# Fitting a nanobody to a cystatin domain

The starting design was a 120-residue nanobody for which the model found no reliable way to sit on its target, a cystatin domain-containing protein from the turtle group Durocryptodira. All structures and binding effects here came from computation, not experiment.

Target, possibly one domain of a longer protein: MSSMGGWSETLDATRKVQVIADEVKPQLEEKDKKPYPVFVAIKYRSQMVAGTNYLIKVSVSNSNDECVHLKVFQSLPHEKKGPSLTSYETGKTKNDPLEPF

Starting nanobody: QVQLVETGGGLVQAGGSLRLSCAASGNISSIIQSGWFRQAPGKQRELVAAITSSGSTDYADSVKGRFTISRDNTKGSVYLQMNSLKPEDTAVYYCAALANSSGIPDPIYWGRGTQVTVSS

A model of the two together, with the target as the first chain:
Amino acid sequence: MSSMGGWSETLDATRKVQVIADEVKPQLEEKDKKPYPVFVAIKYRSQMVAGTNYLIKVSVSNSNDECVHLKVFQSLPHEKKGPSLTSYETGKTKNDPLEPF
Amino acid sequence: QVQLVETGGGLVQAGGSLRLSCAASGNISSIIQSGWFRQAPGKQRELVAAITSSGSTDYADSVKGRFTISRDNTKGSVYLQMNSLKPEDTAVYYCAALANSSGIPDPIYWGRGTQVTVSS
């Protein structure tokens, strides 16, 4: 089955992953119709396509373990396009696995 | 930085086989996924096969059952065995490696490519 193929293991988010999350944050806020004043990437996975797909777990609360999962596409560098939010899942927790969607 | 060098391309008759090799050098411990892409004239570059550091593989539907990706953990080399080649497999084949790094974004390193031409 191809839905799980080509994804990396889950890794700790780095500064670069936080930058990607921040670049798609306005897209999430527009689609979900709410602000996200707390927005801290904590885990991610990546997939090679013609570009890179990312799954990013973002902590959205300082007071509980609420997370959102983002699916983000980044085109090849020579195309000079920013990352695009493909889809997202709300209502996640820090312990929910980052599964492809 | 990671450098990738492809070898093994060439001209082959339909039905034939080729084996592509990709040698990696530099910070190879940062590589979390390797793969082969191809690009025919006038077409977009497409994923052919990918392999993770844990050995999980994925293939484009058009090559499934005919192509096999593998790695040599000792040498850090990645291979693409291409069997039952068809003229539509004609393309420049690129080795690619996705690395985990502090850079923005996660860098994908590309080889220069190797031409595969399948004659009818």
């Amino acid at each position: 089955m191809s839905s799980m193929g080509g994804w990396s293991e889950t890794l700790d988010a780095t500064r670069k992953v936080q930058v990607i999350a921040d670049e798609v944050k306005p897209q999430l806020e527009e689609k979900d119709k709410k602000p996200y004043p707390v927005f801290v990437a904590i885990k991610y996975r990546s997939q090679m396509v013609a570009g890179t797909n990312y799954l990013i777990k973002v902590s959205v609360s300082n007071s509980n373990d609420e997370c959102v999962h983002l699916k983000v596409f980044q085109s090849l560098p020579h195309e000079k396009k920013g990352p695009s939010l493909t889809s997202y899942e709300t209502g996640k927790t820090k312990n929910d696995p980052l599964e492809p969607f | 930085q990671v450098q990738l060098v492809e070898t093994g391309g060439g001209l082959v008759q339909a039905g034939g086989s080729l084996r592509l090799s990709c040698a990696a050098s530099g910070n190879i411990s940062s590589i979390i996924q390797s793969g082969w892409f191809r690009q025919a004239p006038g077409k977009q570059r497409e994923l052919v096969a990918a392999i993770t550091s844990s050995g999980s593989t994925d293939y484009a539907d058009s090559v499934k059952g005919r192509f096999t990706i593998s790695r040599d953990n000792t040498k850090g080399s990645v291979y693409l065995q291409m069997n039952s080649l068809k003229p539509e497999d004609t393309a420049v084949y690129y080795c690619a490696a996705l690395a985990n790094s502090s850079g923005i974004p996660d860098p994908i390193y590309w080889g220069r490519g190797t031409q595969v031409t399948v004659s009818s």

Residues are numbered sequentially along each chain, without an antibody numbering scheme. Each round made swaps in the template, meaning the best design so far.

## Positions in CDR1 and CDR3

The first round made I32L in CDR1. With no settled pose, the binder's I32 had no partners that could be named. Next to the template, the variant was predicted to bind about equally well. Its placement remained uncertain, and the swap was set aside.

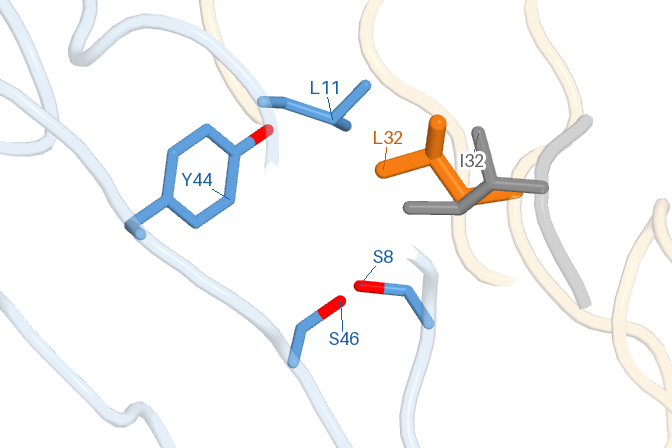
I32L near target S8, L11, Y44 and S46, with the old side chain in gray, the new one in orange and target residues in blue. These views use one predicted model apiece and draw its polar contacts as dashes; the text counts only contacts that most of the models share.

Next came I108Y in CDR3, where the isoleucine likewise had no dependable contacts. Per the model, the swap probably enhanced recognition of the target. A defined pose emerged, with the tyrosine resting against target M48, G51 and L76 and hydrogen-bonding to the backbone of G51. A ring that covers greasy surface while offering a hydroxyl plausibly suited this mixture of side chains and exposed backbone. This variant became the template.

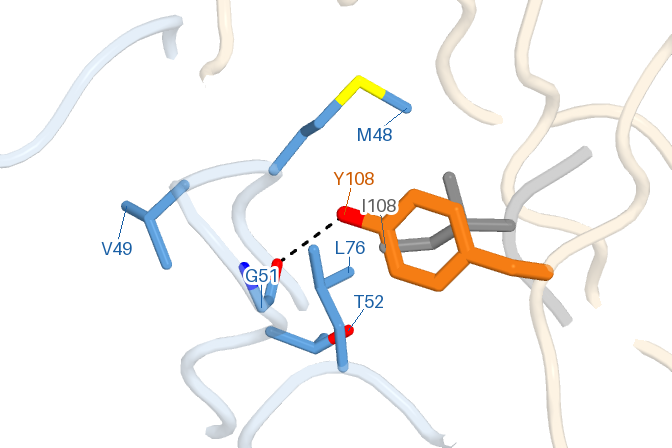
I108Y with target M48, V49, G51, T52 and L76.

## The middle of CDR3

S102L replaced a serine that only grazed target T14. The computed verdict was neutral. Leucine packed against T14, but binder D58 lost touch with target M4, and binder P107 with target K16. The gain may have been offset by those losses, and the template stood.

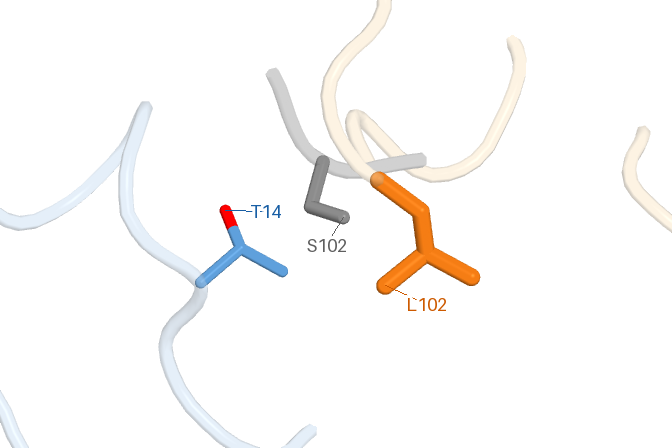
S102L beside target T14.

N100D changed an asparagine that lay against target L11 and hydrogen-bonded to target Y44. The swap was predicted to be inconsequential and was not kept. Aspartate preserved the bond to Y44, although the L11 contact disappeared, as did the one between binder D58 and target M4. Both side chains can accept a hydrogen bond from a tyrosine hydroxyl, which may explain the tolerance.

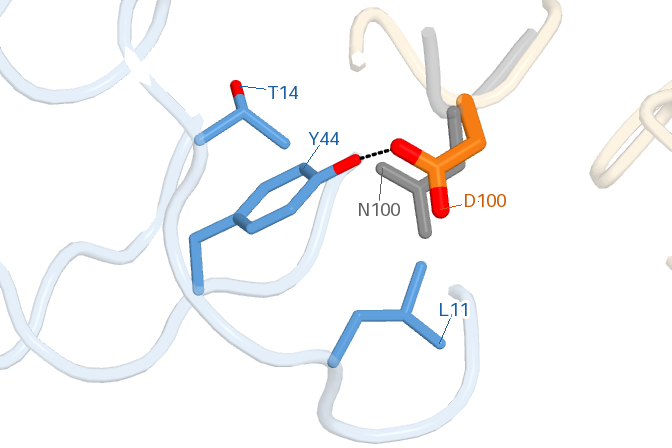
N100D with target L11, T14 and Y44.

D106P removed an aspartate that leaned on target P77. Compared with the template, this variant was expected to bind about as well. Proline made no lasting contact, and binder D58 and P107 again left their partners, while binder Y108 gained a hydrogen bond to target T52. The aspartate appeared dispensable, but it stayed.

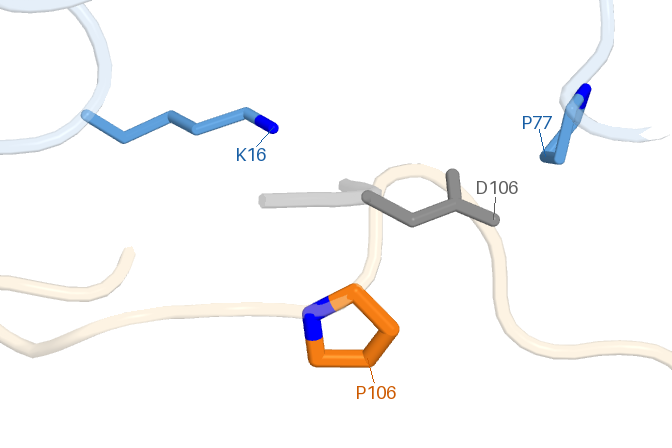
D106P with target K16 and P77.

## Around target M48

In CDR1, S34R replaced a serine that just brushed target M48. According to the model, recognition was probably left intact. Arginine touched M48 just as lightly, suggesting that its length and charge found nothing to engage. The template was unchanged.

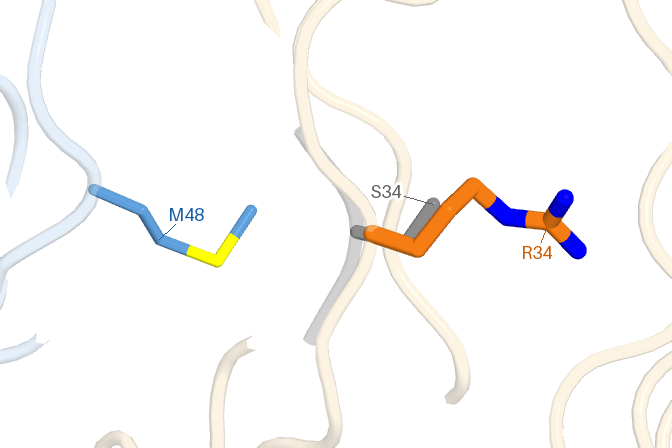
S34R beside target M48.

One position along, G35Y put a ring on a glycine that also lay at the margin of target M48. The predicted verdict was a large loss, and the swap was rejected. The binder no longer settled into a reliable pose. Glycine has no side chain, so its faint contact may have marked space that M48 needed.

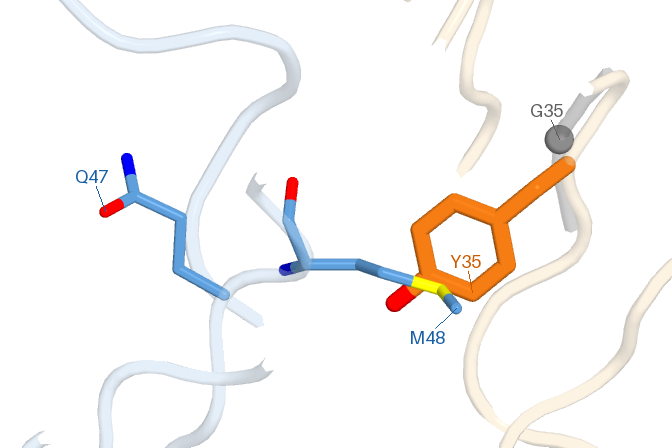
G35Y with target Q47 and M48.

The following round paired G35D/S101N, changing that glycine and a CDR3 serine that skimmed target T14 and K16. The pair was computed to be highly detrimental and was discarded. The pose again became uncertain. A carboxylate crowded against methionine was a plausible cause, but the two swaps could not be judged separately.

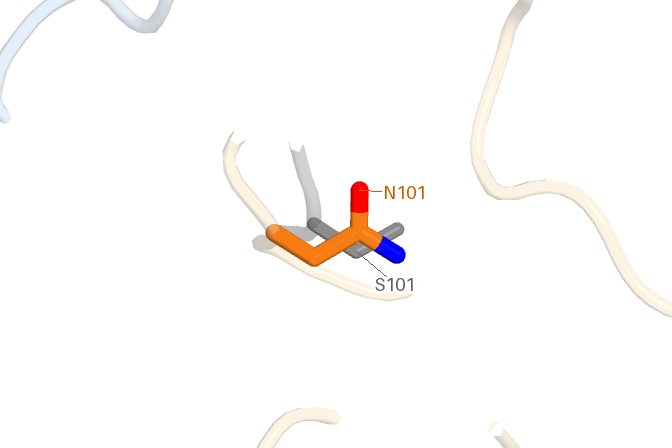
S101N, with the variant laid onto the earlier design's pose and no target residue close enough to be drawn.

S34E returned to the serine at the edge of target M48. Set against the template, the variant had about the same predicted binding, so serine remained. Glutamate made only glancing contact with M48, and binder D58 slipped off target M4. The position seemed indifferent to the sign of a charge.

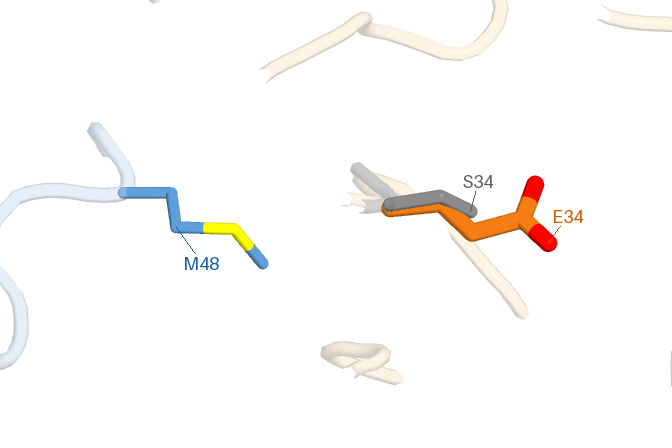
S34E beside target M48.

G35L/L98Y combined the glycine near target M48 with a CDR3 leucine that lightly touched target S46, M48 and T52. In the model, the pair probably impaired recognition severely, and it was dropped. No dependable pose remained. Either enlargement could have crowded M48, though aromatic, acidic and aliphatic replacements for binder G35 had now all accompanied the same collapse.

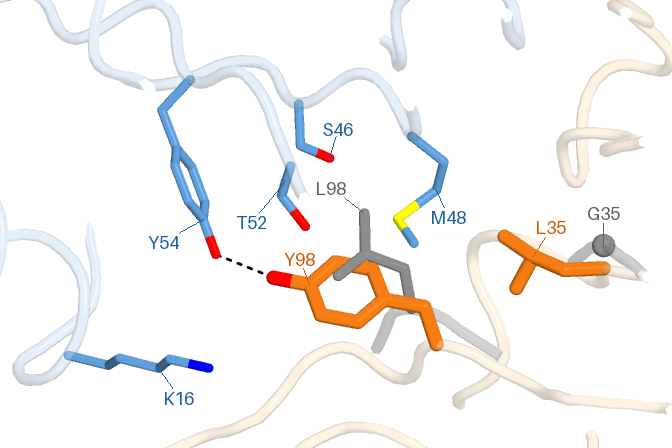
G35L/L98Y with target K16, S46, M48, T52 and Y54.

## The rim near target T14 and M48

S102R revisited the CDR3 serine that grazed target T14. The modelled verdict was neutral, leaving the template in place. Arginine hardly reached T14 either. Since serine, leucine and arginine fared alike, this position probably lay at the rim, with room to spare.

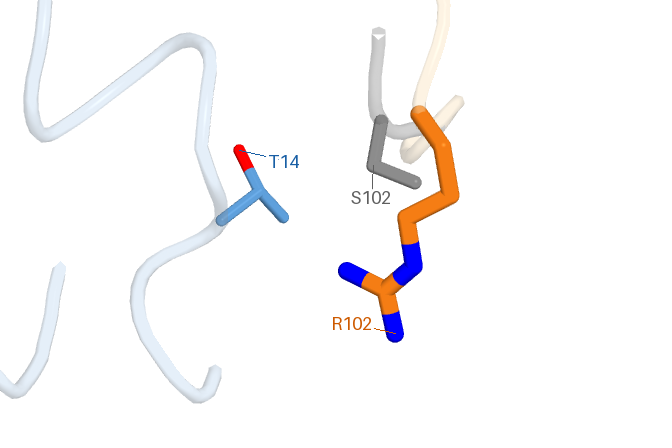
S102R beside target T14.

S34G stripped the side chain from the CDR1 serine bordering target M48. The swap proved inconsequential in the prediction and was not adopted. The faint M48 contact persisted, while binder D58 lost target M4. Evidently the serine side chain contributed little.

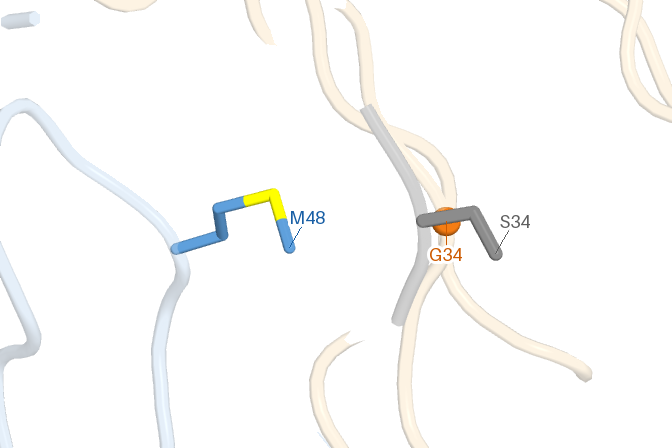
S34G beside target M48.

## CDR3 near target R15 and K16

P107Y replaced a proline that packed against target K16. Relative to the template, the variant was predicted to bind worse, and proline was retained. Tyrosine found no stable partner, and binder D106 lost target P77, although framework F37 gained contact with target V49. Proline restricts the backbone, so it may have been holding this stretch of the loop in shape.

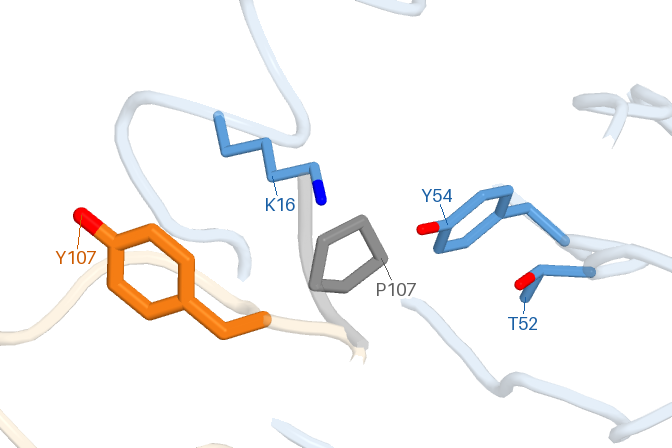
P107Y with target K16, T52 and Y54.

P105E changed another proline, one that scarcely met target K16. Per the model, recognition probably improved, and this variant became the template. Glutamate itself still only brushed K16, so a salt bridge could not be claimed. Instead, binder G103 formed a backbone-to-backbone hydrogen bond with K16, and binder I104 settled against target R15, while binder D58 and P107 lost their contacts with target M4 and K16. Removing this proline may have let the loop fit the helix, perhaps helped by a negative charge near basic residues.

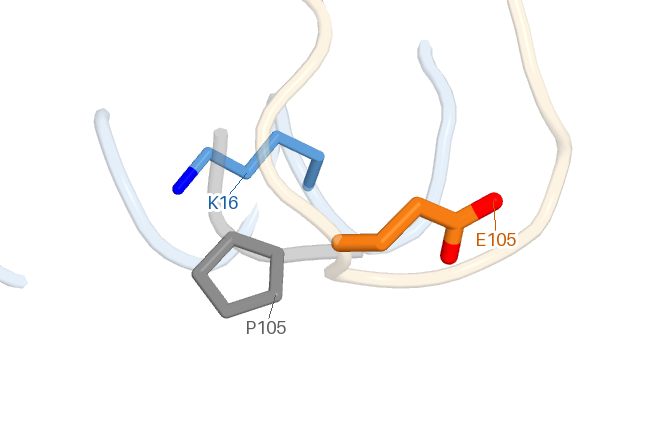
P105E beside target K16.

## The strand around target S46 and the N-terminal segment

Q33N shortened a CDR1 glutamine that hydrogen-bonded to the side chain of target S46 and the backbones of S46 and M48, and packed against Q47 and M48. The computed verdict was a gain, and the swap was carried forward. Asparagine kept the bonds to S46, packed against S46 and M48, and exchanged the M48 backbone bond for one to target G6. Binder I32, T52 and A96 picked up target Y44, S8 and M48 respectively, while binder A50 lost M48. The shorter amide may have let the surfaces draw closer.

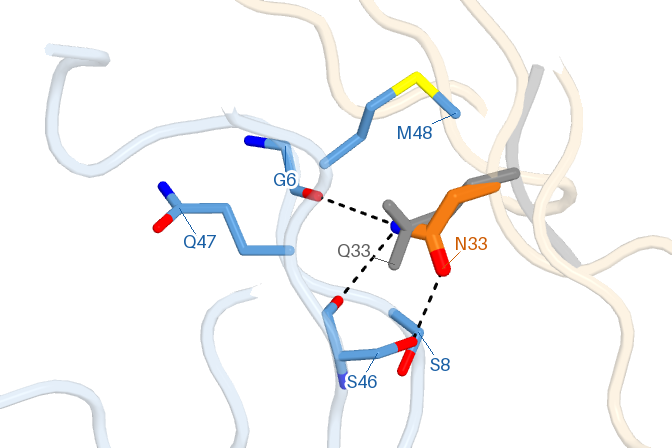
Q33N with target G6, S8, S46, Q47 and M48.

L98W/I104T altered two CDR3 residues, the leucine now packed against target M48 and T52 and the isoleucine against target R15. The variant was predicted to be strongly detrimental and was rejected. Tryptophan held only M48, and threonine merely skimmed target K16 and Y54. Binder I32 lost target Y44, and binder N33 lost its bonds to the backbones of target G6 and S46. The bulky ring may have pushed CDR1 away, or threonine may have loosened the hold on the helix, and the pair could not distinguish these possibilities.

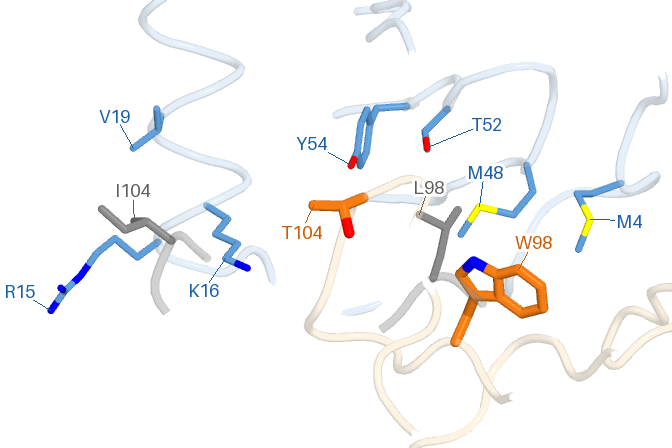
L98W/I104T with target M4, R15, K16, V19, M48, T52 and Y54.

D58N/L98I changed the same leucine together with a CDR2 aspartate that hydrogen-bonded to target S2 and S3 and lay against G5. Next to the template, the variant was predicted to bind better, and it took over that role. Isoleucine preserved the packing on target M48 and T52. Asparagine lay against target M1 and G5 and hydrogen-bonded to the backbone of M48. Binder A50 regained M48 and binder D61 bonded to the backbone of target M1, while binder A96 lost M48 and binder Y108 lost a bond to the backbone of target V49. Unlike aspartate, asparagine can donate a hydrogen bond to a backbone carbonyl, which might have helped, but neither swap was tested alone.

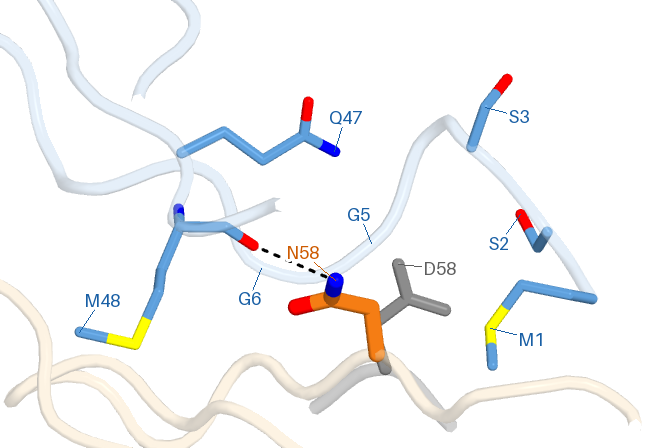
D58N with target M1, S2, S3, G5, G6, Q47 and M48.

N33I replaced the asparagine that hydrogen-bonded to target S46 and packed against S46 and M48. The model suggested that recognition probably stayed intact, and asparagine was kept. Isoleucine gave up the hydrogen bonds but packed against target S8, S46, Q47 and M48. Binder N100 gained target L11, while binder D61 lost its bond to target M1 and binder I98 lost target T52. Packing apparently could stand in for polar bonds here, so compact size may have mattered more than the amide.

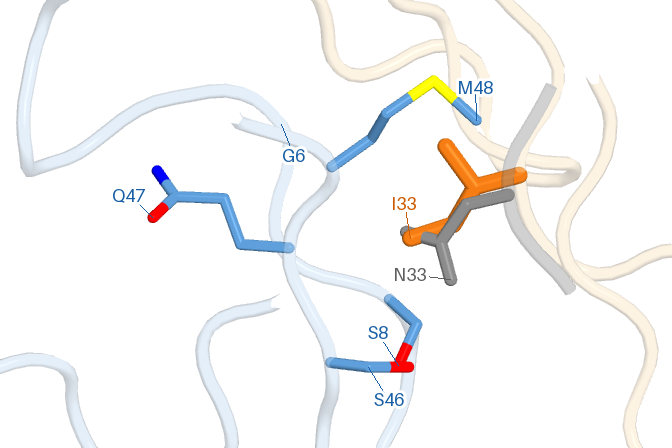
N33I with target G6, S8, S46, Q47 and M48.

## The assembled interface

The best design carried Q33N/D58N/L98I/P105E/I108Y. It was predicted to bind far better than the start, with a confidently modelled interface.

Final nanobody: QVQLVETGGGLVQAGGSLRLSCAASGNISSIINSGWFRQAPGKQRELVAAITSSGSTNYADSVKGRFTISRDNTKGSVYLQMNSLKPEDTAVYYCAAIANSSGIEDPYYWGRGTQVTVSS

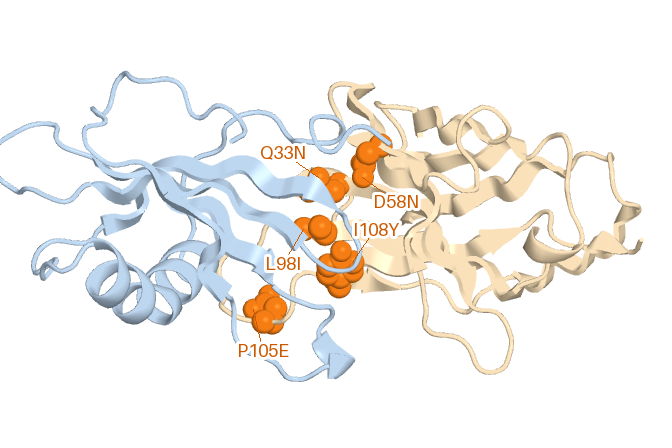
The whole final complex, with the target in pale blue, the binder in pale orange and side chains that differ from the start as orange spheres.

The predictions favored a largely hydrophobic cradle around target M48, built from binder N33, F37, L47, A50, I98 and Y108. Tyrosine at 108 established the pose, reaching target G51, L76 and P77, with framework W110 also covering L76. Binder position 33 did best with a compact asparagine or isoleucine. Position 98 accommodated leucine or isoleucine, whereas aromatics there appeared only in pairs that fared much worse.

Around this core, CDR2 followed the target's N-terminal segment, with binder S54 hydrogen-bonding to target E9, binder S56 and T57 to the backbone of G6, and binder N58 bridging toward M48. In CDR3, the modelled interface included a hydrogen-bonding side chain at 100 for target Y44 and isoleucine at 104 against target R15, with glutamate preferred over proline at 105.

Binder positions 34 and 102 tolerated varied chemistry without predicted benefit. The changes to avoid were tyrosine in place of binder P107 and, above all, added bulk at binder G35, where the predictions favored leaving glycine beside target M48.